A binder for this site on 6-phospho-beta-glucosidase, from Enterobacteriaceae, has a mixed chemical problem to solve. It must satisfy the backbone hydrogen-bonding groups of a strand, cover nonpolar side chains on that strand and a nearby helix, and accommodate the charges around them.

Target sequence: MSQKLKVVTIGGGSSYTPELLEGFIKRYHELPVSELWLVDVEGGKAKLDIIFDLCQRMIDNAGVPMKLYKTLDRREALKDADFVTTQLRVGHYPRANWMNVFH

Starting binder: QEEELEEEIIDVYIPVPDREMKDLIVEFSLEVFVDRLGYELAEMVPLPGGRLRVRFRREVEEEEEQ

The binder's first strand pairs with target V84 to V90, while its helix lies against the target helix bearing Y16, L20 and R27. All structures and effects on binding here are computed judgments from a prediction model, not measurements. Each trial makes substitutions in the template, the best design so far. Target residues are labelled as such; all others belong to the binder.

## Trial 1

E8L, D11N and V32F together give a predicted loss, and the variant cannot be placed reliably on the target. In the template, strand residue E8 forms a salt bridge with target R89, D11 pairs through its backbone with target T86, and helix residue V32 touches target L20. Leucine cannot keep the ion pair and phenylalanine may crowd the helices, but these effects cannot be separated. The starting design remains the template.

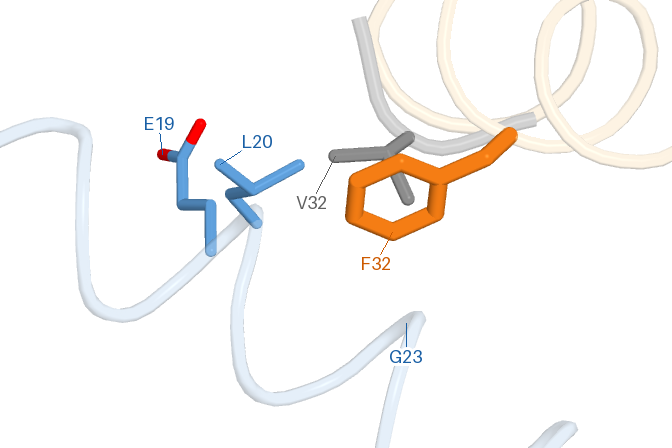
V32F beside target E19, L20 and G23, with the old side chain gray, the new one orange and target residues blue. In every panel, a dashed line is a polar contact in that particular model; the text follows the consensus of the predictions, so the two can differ.

## Trial 2

E2M, F28Y and F33Y are predicted to weaken binding, again leaving the binding mode uncertain. E2 has no lasting contact. In the helix, however, F28 nestles among target L20, G23, F24, R27 and L31, and F33 covers target Y16 and L20. Tyrosine adds a hydroxyl that needs both room and a hydrogen-bond partner, which these largely nonpolar surroundings may not supply. The template stands.

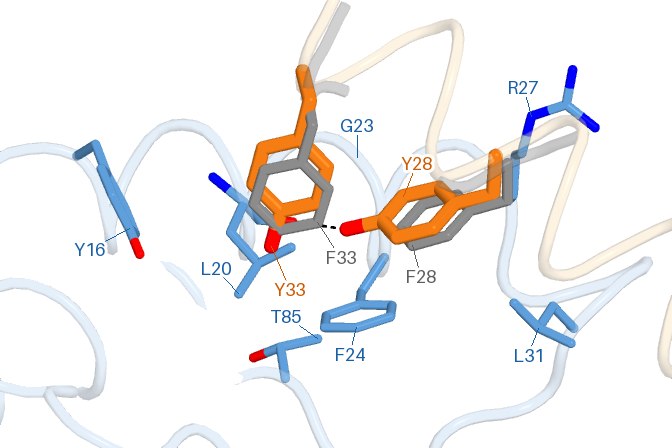
F28Y and F33Y with target Y16, L20, F24 and L31.

## Trial 3

With E7L, I25L and E65P, predicted affinity increases greatly. Strand position 7 keeps its backbone hydrogen bond to target V90, and leucine adds side-chain contact with that valine. In the helix, I25 touched target F83, whereas L25, branching farther from the backbone, also reaches target L31. Nearby, I14 now meets target F83 and M21 meets target L31. Position 65 makes no sustained contact in either form.

Better nonpolar coverage probably outweighs a few contacts lost along the strand, although no single substitution can be credited. This variant becomes the template.

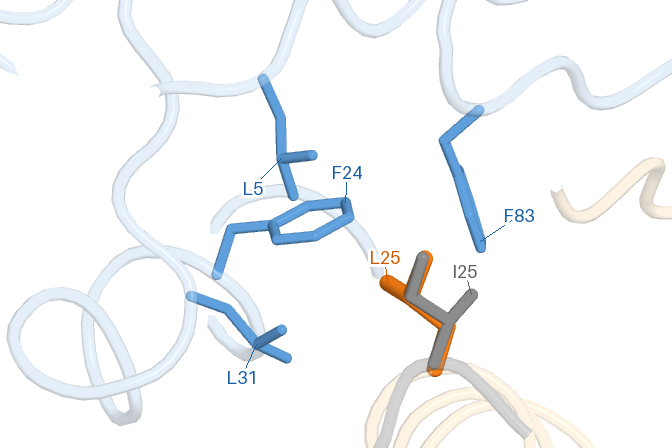
I25L among target L5, F24, L31 and F83.

## Trial 4

The combination of L5I, Y13F and D18S is predicted to destabilize the complex. Position 5 still only grazes the target near G91. F13 preserves backbone pairing with target V84, but its ring shifts from that valine to target T86. Loop position 18 gives up a faint contact with target Q3, and M21 leaves target L31. These small changes offer no clear cause, and the template is kept.

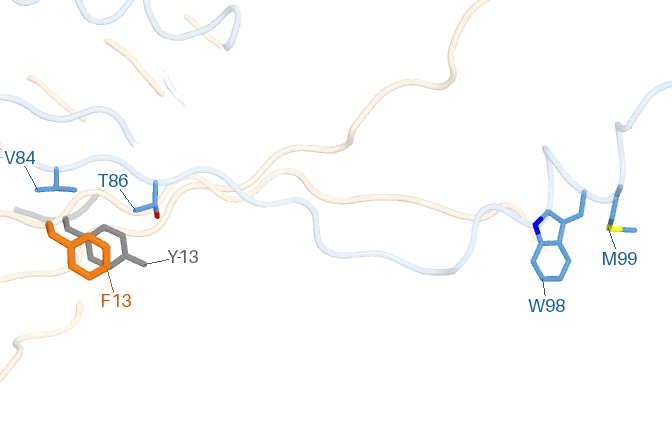
Y13F near target V84, T86, W98 and M99.

## Trial 5

L5F, E8T and Y13H produce a predicted loss. F5 finds new contacts with target R95 and W98. However, T8 lacks the hydrogen bond that the longer glutamate made to target Q87, and H13 keeps its backbone pairing but no longer rests against target V84. The losses along the paired strand may matter more than the addition at its end. None is carried forward.

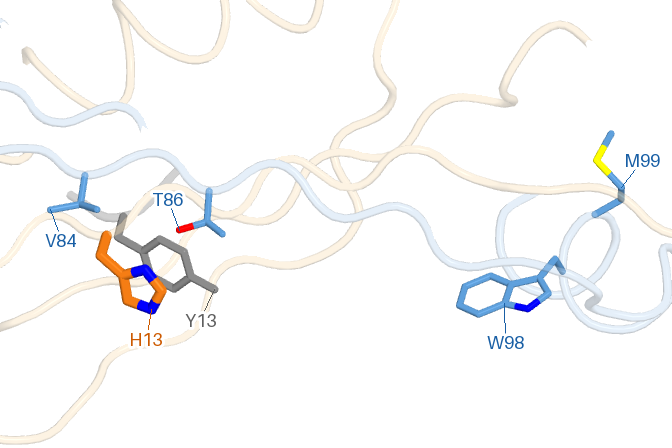
Y13H with target V84, T86, W98 and M99.

## Trial 6

L5W, P15N and E59D are predicted to strengthen binding. P15, in the loop just after the strand, only lay against target D82. N15 retains that contact, pairs with its backbone and also hydrogen-bonds to the backbone of target A81. Unlike proline, asparagine has a backbone NH and a side-chain amide to offer, so it plausibly extends the pairing.

W5 merely brushes target G91 and H92, and position 59 stays clear of the target. Elsewhere, V16 gains contact with target D82, and E8 with target R89. N15 is the likeliest contributor, though it is not tested alone. All three substitutions enter the template.

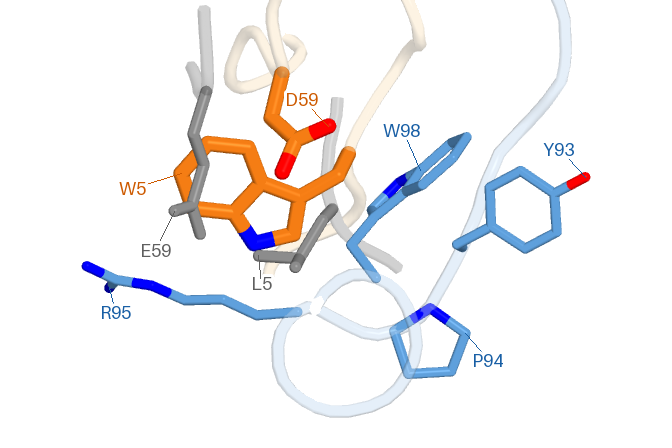
L5W and E59D near target Y93, P94, R95 and W98.

## Trial 7

E4W, D11N and Q66N leave predicted affinity essentially unchanged. E4 scarcely reached target H92, while W4 lies against target H92 and Y93. N11 keeps the backbone pairing with target T86 and adds another hydrogen bond to it, and position 66 remains free. The added contacts bring no evident benefit, so the template stays. The tolerance of D11N here suggests that the loss in trial 1 arose from its companions.

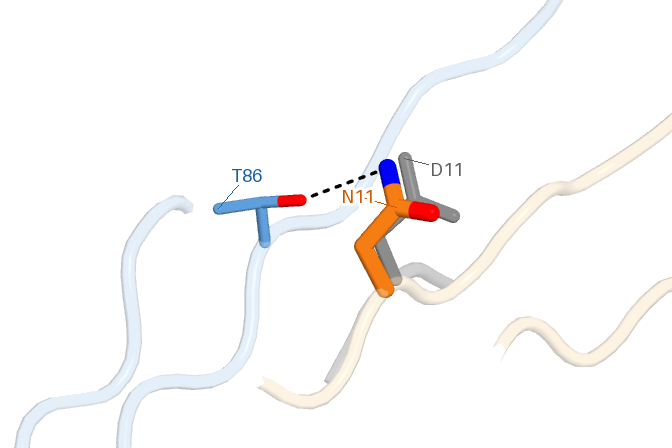
D11N next to target T86.

## Trial 8

E3Q, E4W and D11N are likewise neutral in the prediction. Previously uninvolved, position 3 now skims target Y93 and P94, where W4 also settles, and N11 repeats its extra hydrogen bond to target T86. The tryptophan's shift in partners between trials hints at a mobile terminus with no defined pocket. The template is retained.

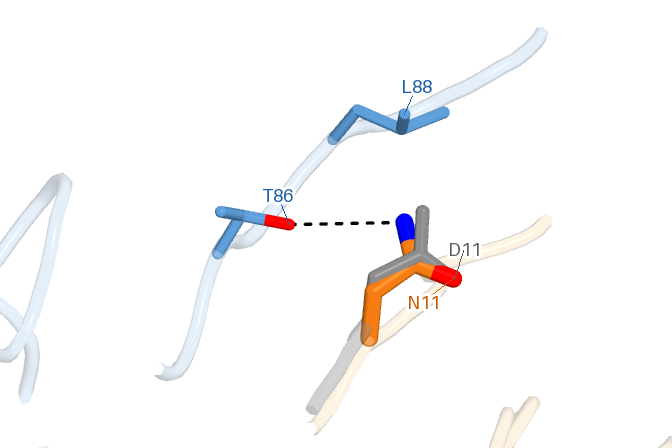
D11N with target T86 and L88.

## Trial 9

E6D, I9A and L25I cause a large predicted loss. The shorter D6 no longer forms a salt bridge with target R89, and E8 loses its own as well. A9 keeps backbone pairing with target L88 and touches it, but alanine favors strands less than isoleucine does. I25 still meets target L31 and F83, although F28 loses the latter.

Both lost ion pairing and a less stable strand are plausible causes, and reversing I25L may contribute. The variant is set aside.

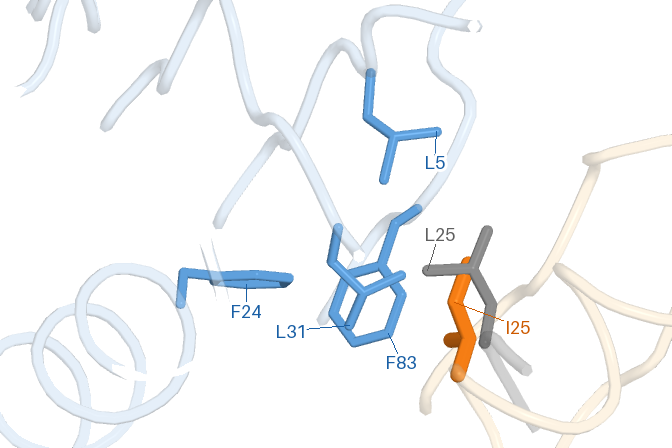
L25I among target L5, F24, L31 and F83.

## Trial 10

For E8D, M21V and L37I, predicted binding holds steady. Though shorter, D8 preserves both the hydrogen bond to target Q87 and the salt bridge to target R89. In the helix, V21 makes only light contact with target L5 and L31, where methionine lay against target Q3 and L31. I37 covers target Y16 and E19 as leucine did. Each substitution conserves the chemical class, which may explain the tolerance. The template is unchanged.

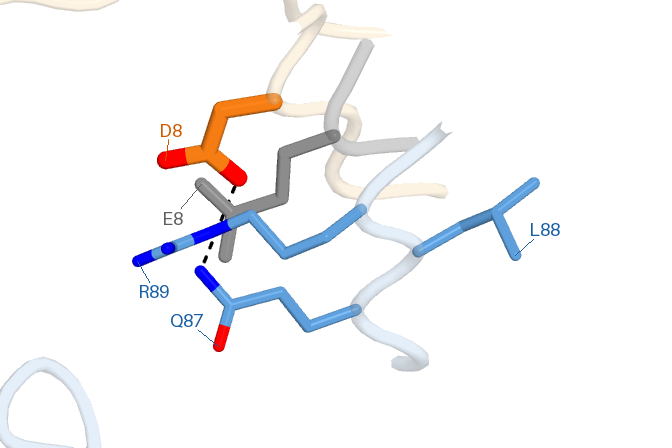
E8D alongside target Q87, L88 and R89.

## Trial 11

W5F, E6S and Y13F yield no appreciable predicted change. F5 gains backbone pairing with target Y93. S6 gives up the salt bridge to target R89 but still touches it and hydrogen-bonds to target H92, so that ion pair appears replaceable. F13 keeps tyrosine's contacts with target V84, suggesting that the hydroxyl matters little in this setting. The template remains.

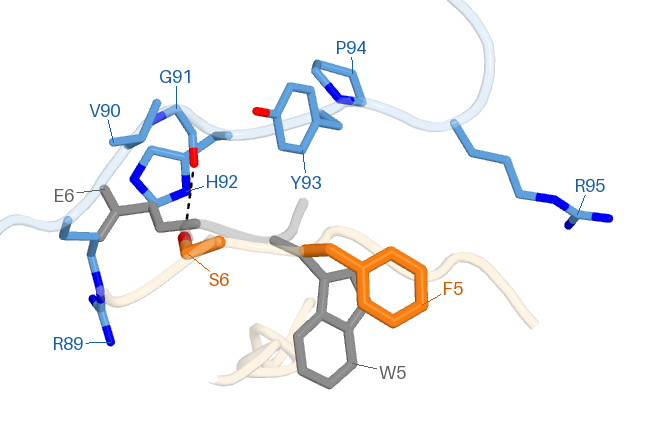
W5F and E6S along target R89 to R95.

## Trial 12

With L7I, V32I and R36K, predicted affinity stays about level. I7 maintains backbone pairing with target V90. I32 keeps contact with target L20 but loses target E19. K36 preserves arginine's salt bridge to target E19, without the close approach to the like-charged target K26. Even a new salt bridge between D59 and target R95 brings no net gain, and the template is kept.

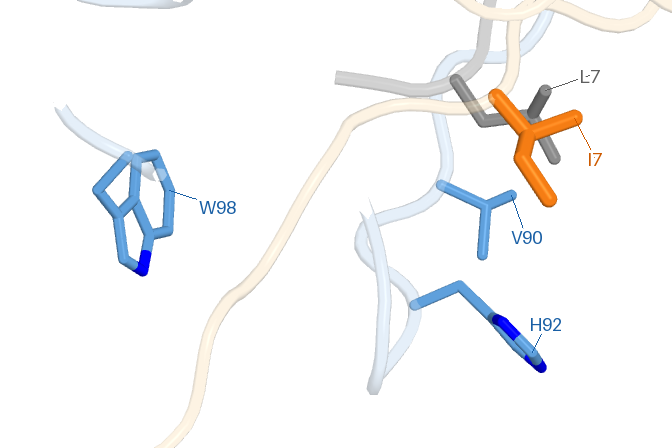
L7I near target V90, H92 and W98.

## Trial 13

L7I, I10V and I14K are predicted to destabilize the complex severely, and no dependable bound arrangement emerges. L7I was tolerated in trial 12, which points to the other strand substitutions. I10 rested against target Y16 and Q87, and valine would fill less of that space. I14 covered target F83, where lysine would bring a charge into a nonpolar patch. Either could be responsible. The template stands.

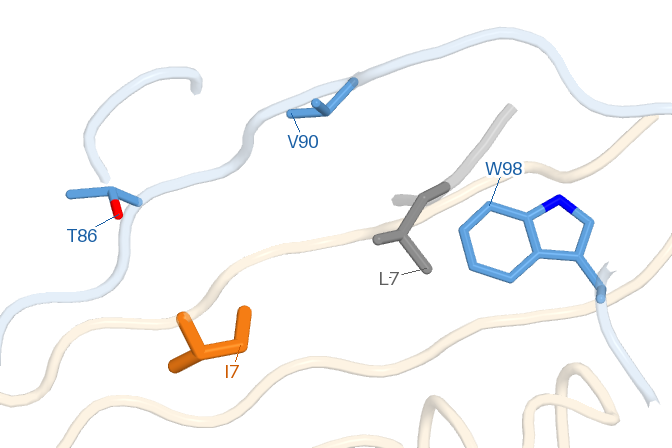
L7I with target T86, V90 and W98, the variant superimposed on the template's pose.

## Trial 14

Y13F, F33L and E62Y make little difference to predicted binding. F13 again holds target V84. L33 loses phenylalanine's contacts with target Y16 and L20, while loop residue Y62 newly reaches target H92. Either the ring at 33 is dispensable or the new contact compensates for it. The template does not change.

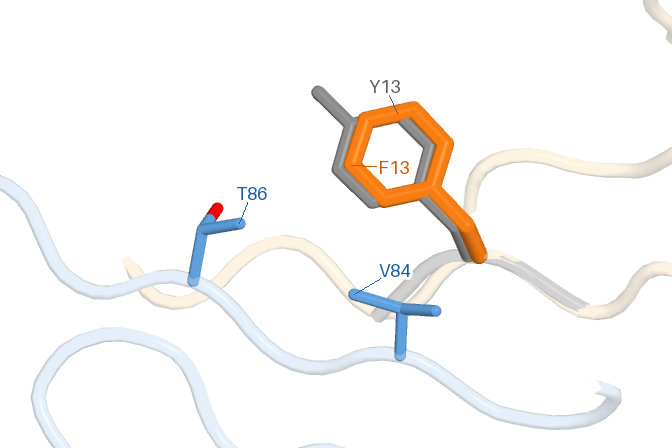
Y13F beside target V84 and T86.

## Trial 15

After L25F, F28E and S29Y in the helix, predicted affinity decreases sharply. E28 forms a salt bridge with target R27 but loses phenylalanine's contacts with target L20, L31 and F83. F25 spreads onto target V7, F24 and V84, among others. Y29, replacing a serine that hardly met the target, reaches target L20, F24, V84 and T86.

The binder shifts, and its strand changes register: L7 pairs with target G91 instead of V90, and E6 loses its salt bridge to target R89. Added bulk and a charge in the nonpolar center probably disrupt the fit, despite the new contacts. The variant is dropped.

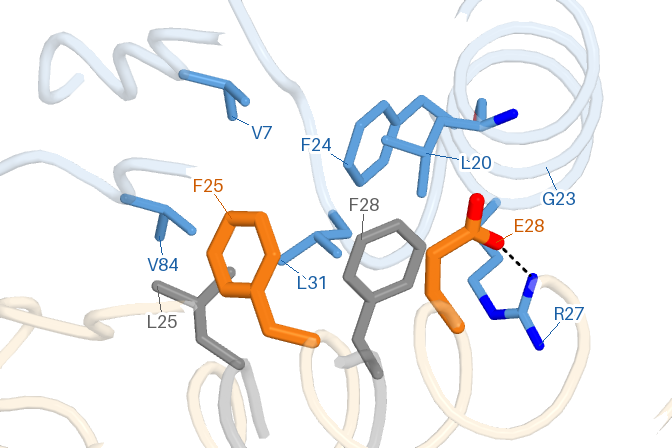
F28E and L25F among target L20, F24, R27, L31 and V84.

## Trial 16

W5F, D23E and R57V give neither a predicted gain nor a loss. F5 turns a glancing contact into backbone pairing with target H92 and Y93. Helix position 23 stays away from the target. On the third strand, V57 meets target F102, which arginine did not, and D59 pairs with target R95. These peripheral additions seem to count for little, and the template stays.

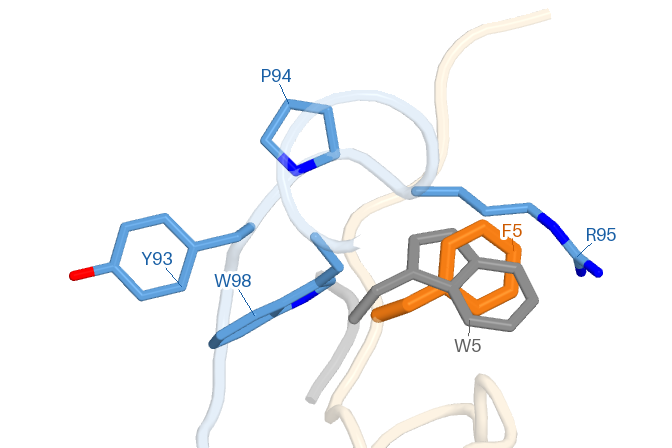
W5F near target Y93, P94, R95 and W98.

## Trial 17

I14N, E31P and R36E bring a large predicted loss, with no trustworthy placement of the binder. Asparagine puts a polar group where I14 covered target F83. Proline removes the salt bridge from E31 to target R27 and is likely to distort the helix. E36 would repel target E19, the former partner of R36. Each is a credible cause, and none is kept.

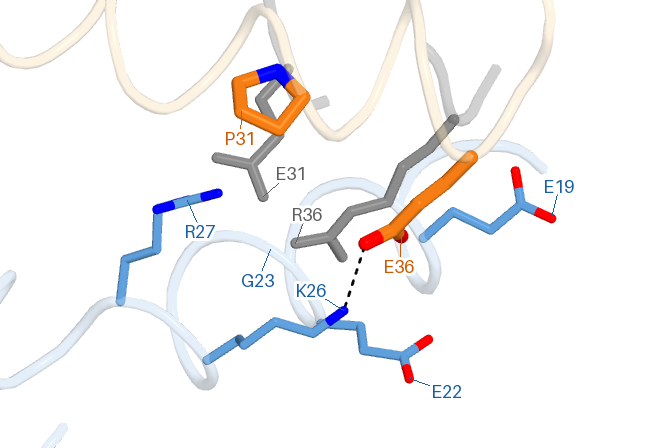
R36E and E31P with target E19, E22, K26 and R27.

## Trial 18

E6Y, R36H and R57F leave the predicted stability of the complex much as it was. Y6 trades the salt bridge to target R89 for contact with target G91. H36 replaces the ion pair to target E19 with a hydrogen bond. F57 brushes target F102, which L7 and I9 now also contact. Both ion pairs therefore seem exchangeable for other interactions, and the template is retained.

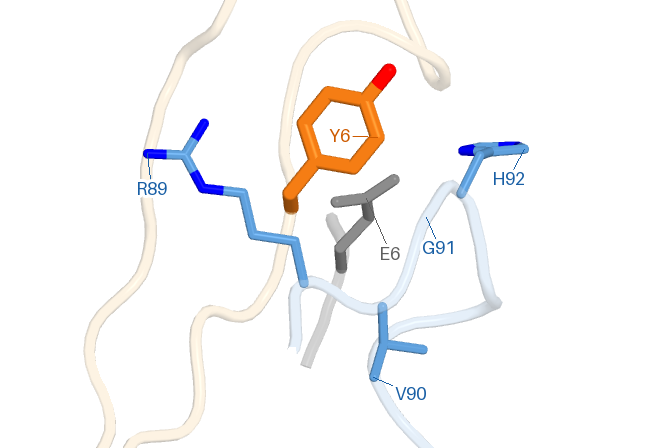
E6Y beside target R89, V90, G91 and H92.

## What the target favors

The best design is the template from trial 6, carrying L5W, E7L, P15N, I25L, E59D and E65P. Its interface is modelled with confidence, and it is predicted to bind far better than the start.

Final binder: QEEEWELEIIDVYINVPDREMKDLLVEFSLEVFVDRLGYELAEMVPLPGGRLRVRFRRDVEEEEPQ

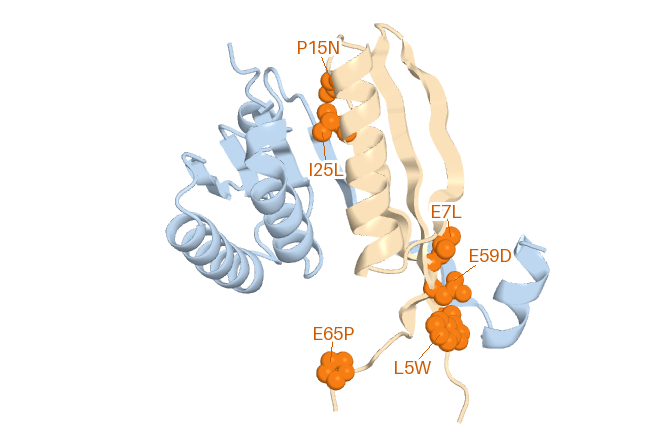
The final complex, with the target pale blue, the binder pale orange and side chains that differ from the start as orange spheres.

The predictions favor a strand paired in register through positions 7, 9, 11 and 13, continuing through N15 to target A81 and D82. They favor leucine or isoleucine at 7, isoleucine at 9 and 10, an acid at 8 for target Q87 and R89, and tyrosine or phenylalanine at 13.

The nonpolar center, around target L20, F24, L31 and F83, is best served by I14, L25 and F28, flanked by aliphatic side chains at 21, 32 and 37. At its rim, E31 complements target R27, and position 36 suits a cation or hydrogen-bond donor for target E19. Position 6 is more permissive, and extra contacts at the termini or third strand offer little predicted benefit.

Because the substitutions come in groups, the cautions are inferences. The predictions argue against polar or charged groups at 14 and 28, added aromatic bulk at 25, 29 and 32, smaller side chains at 9 and 10, proline within the helix, and an acid facing target E19.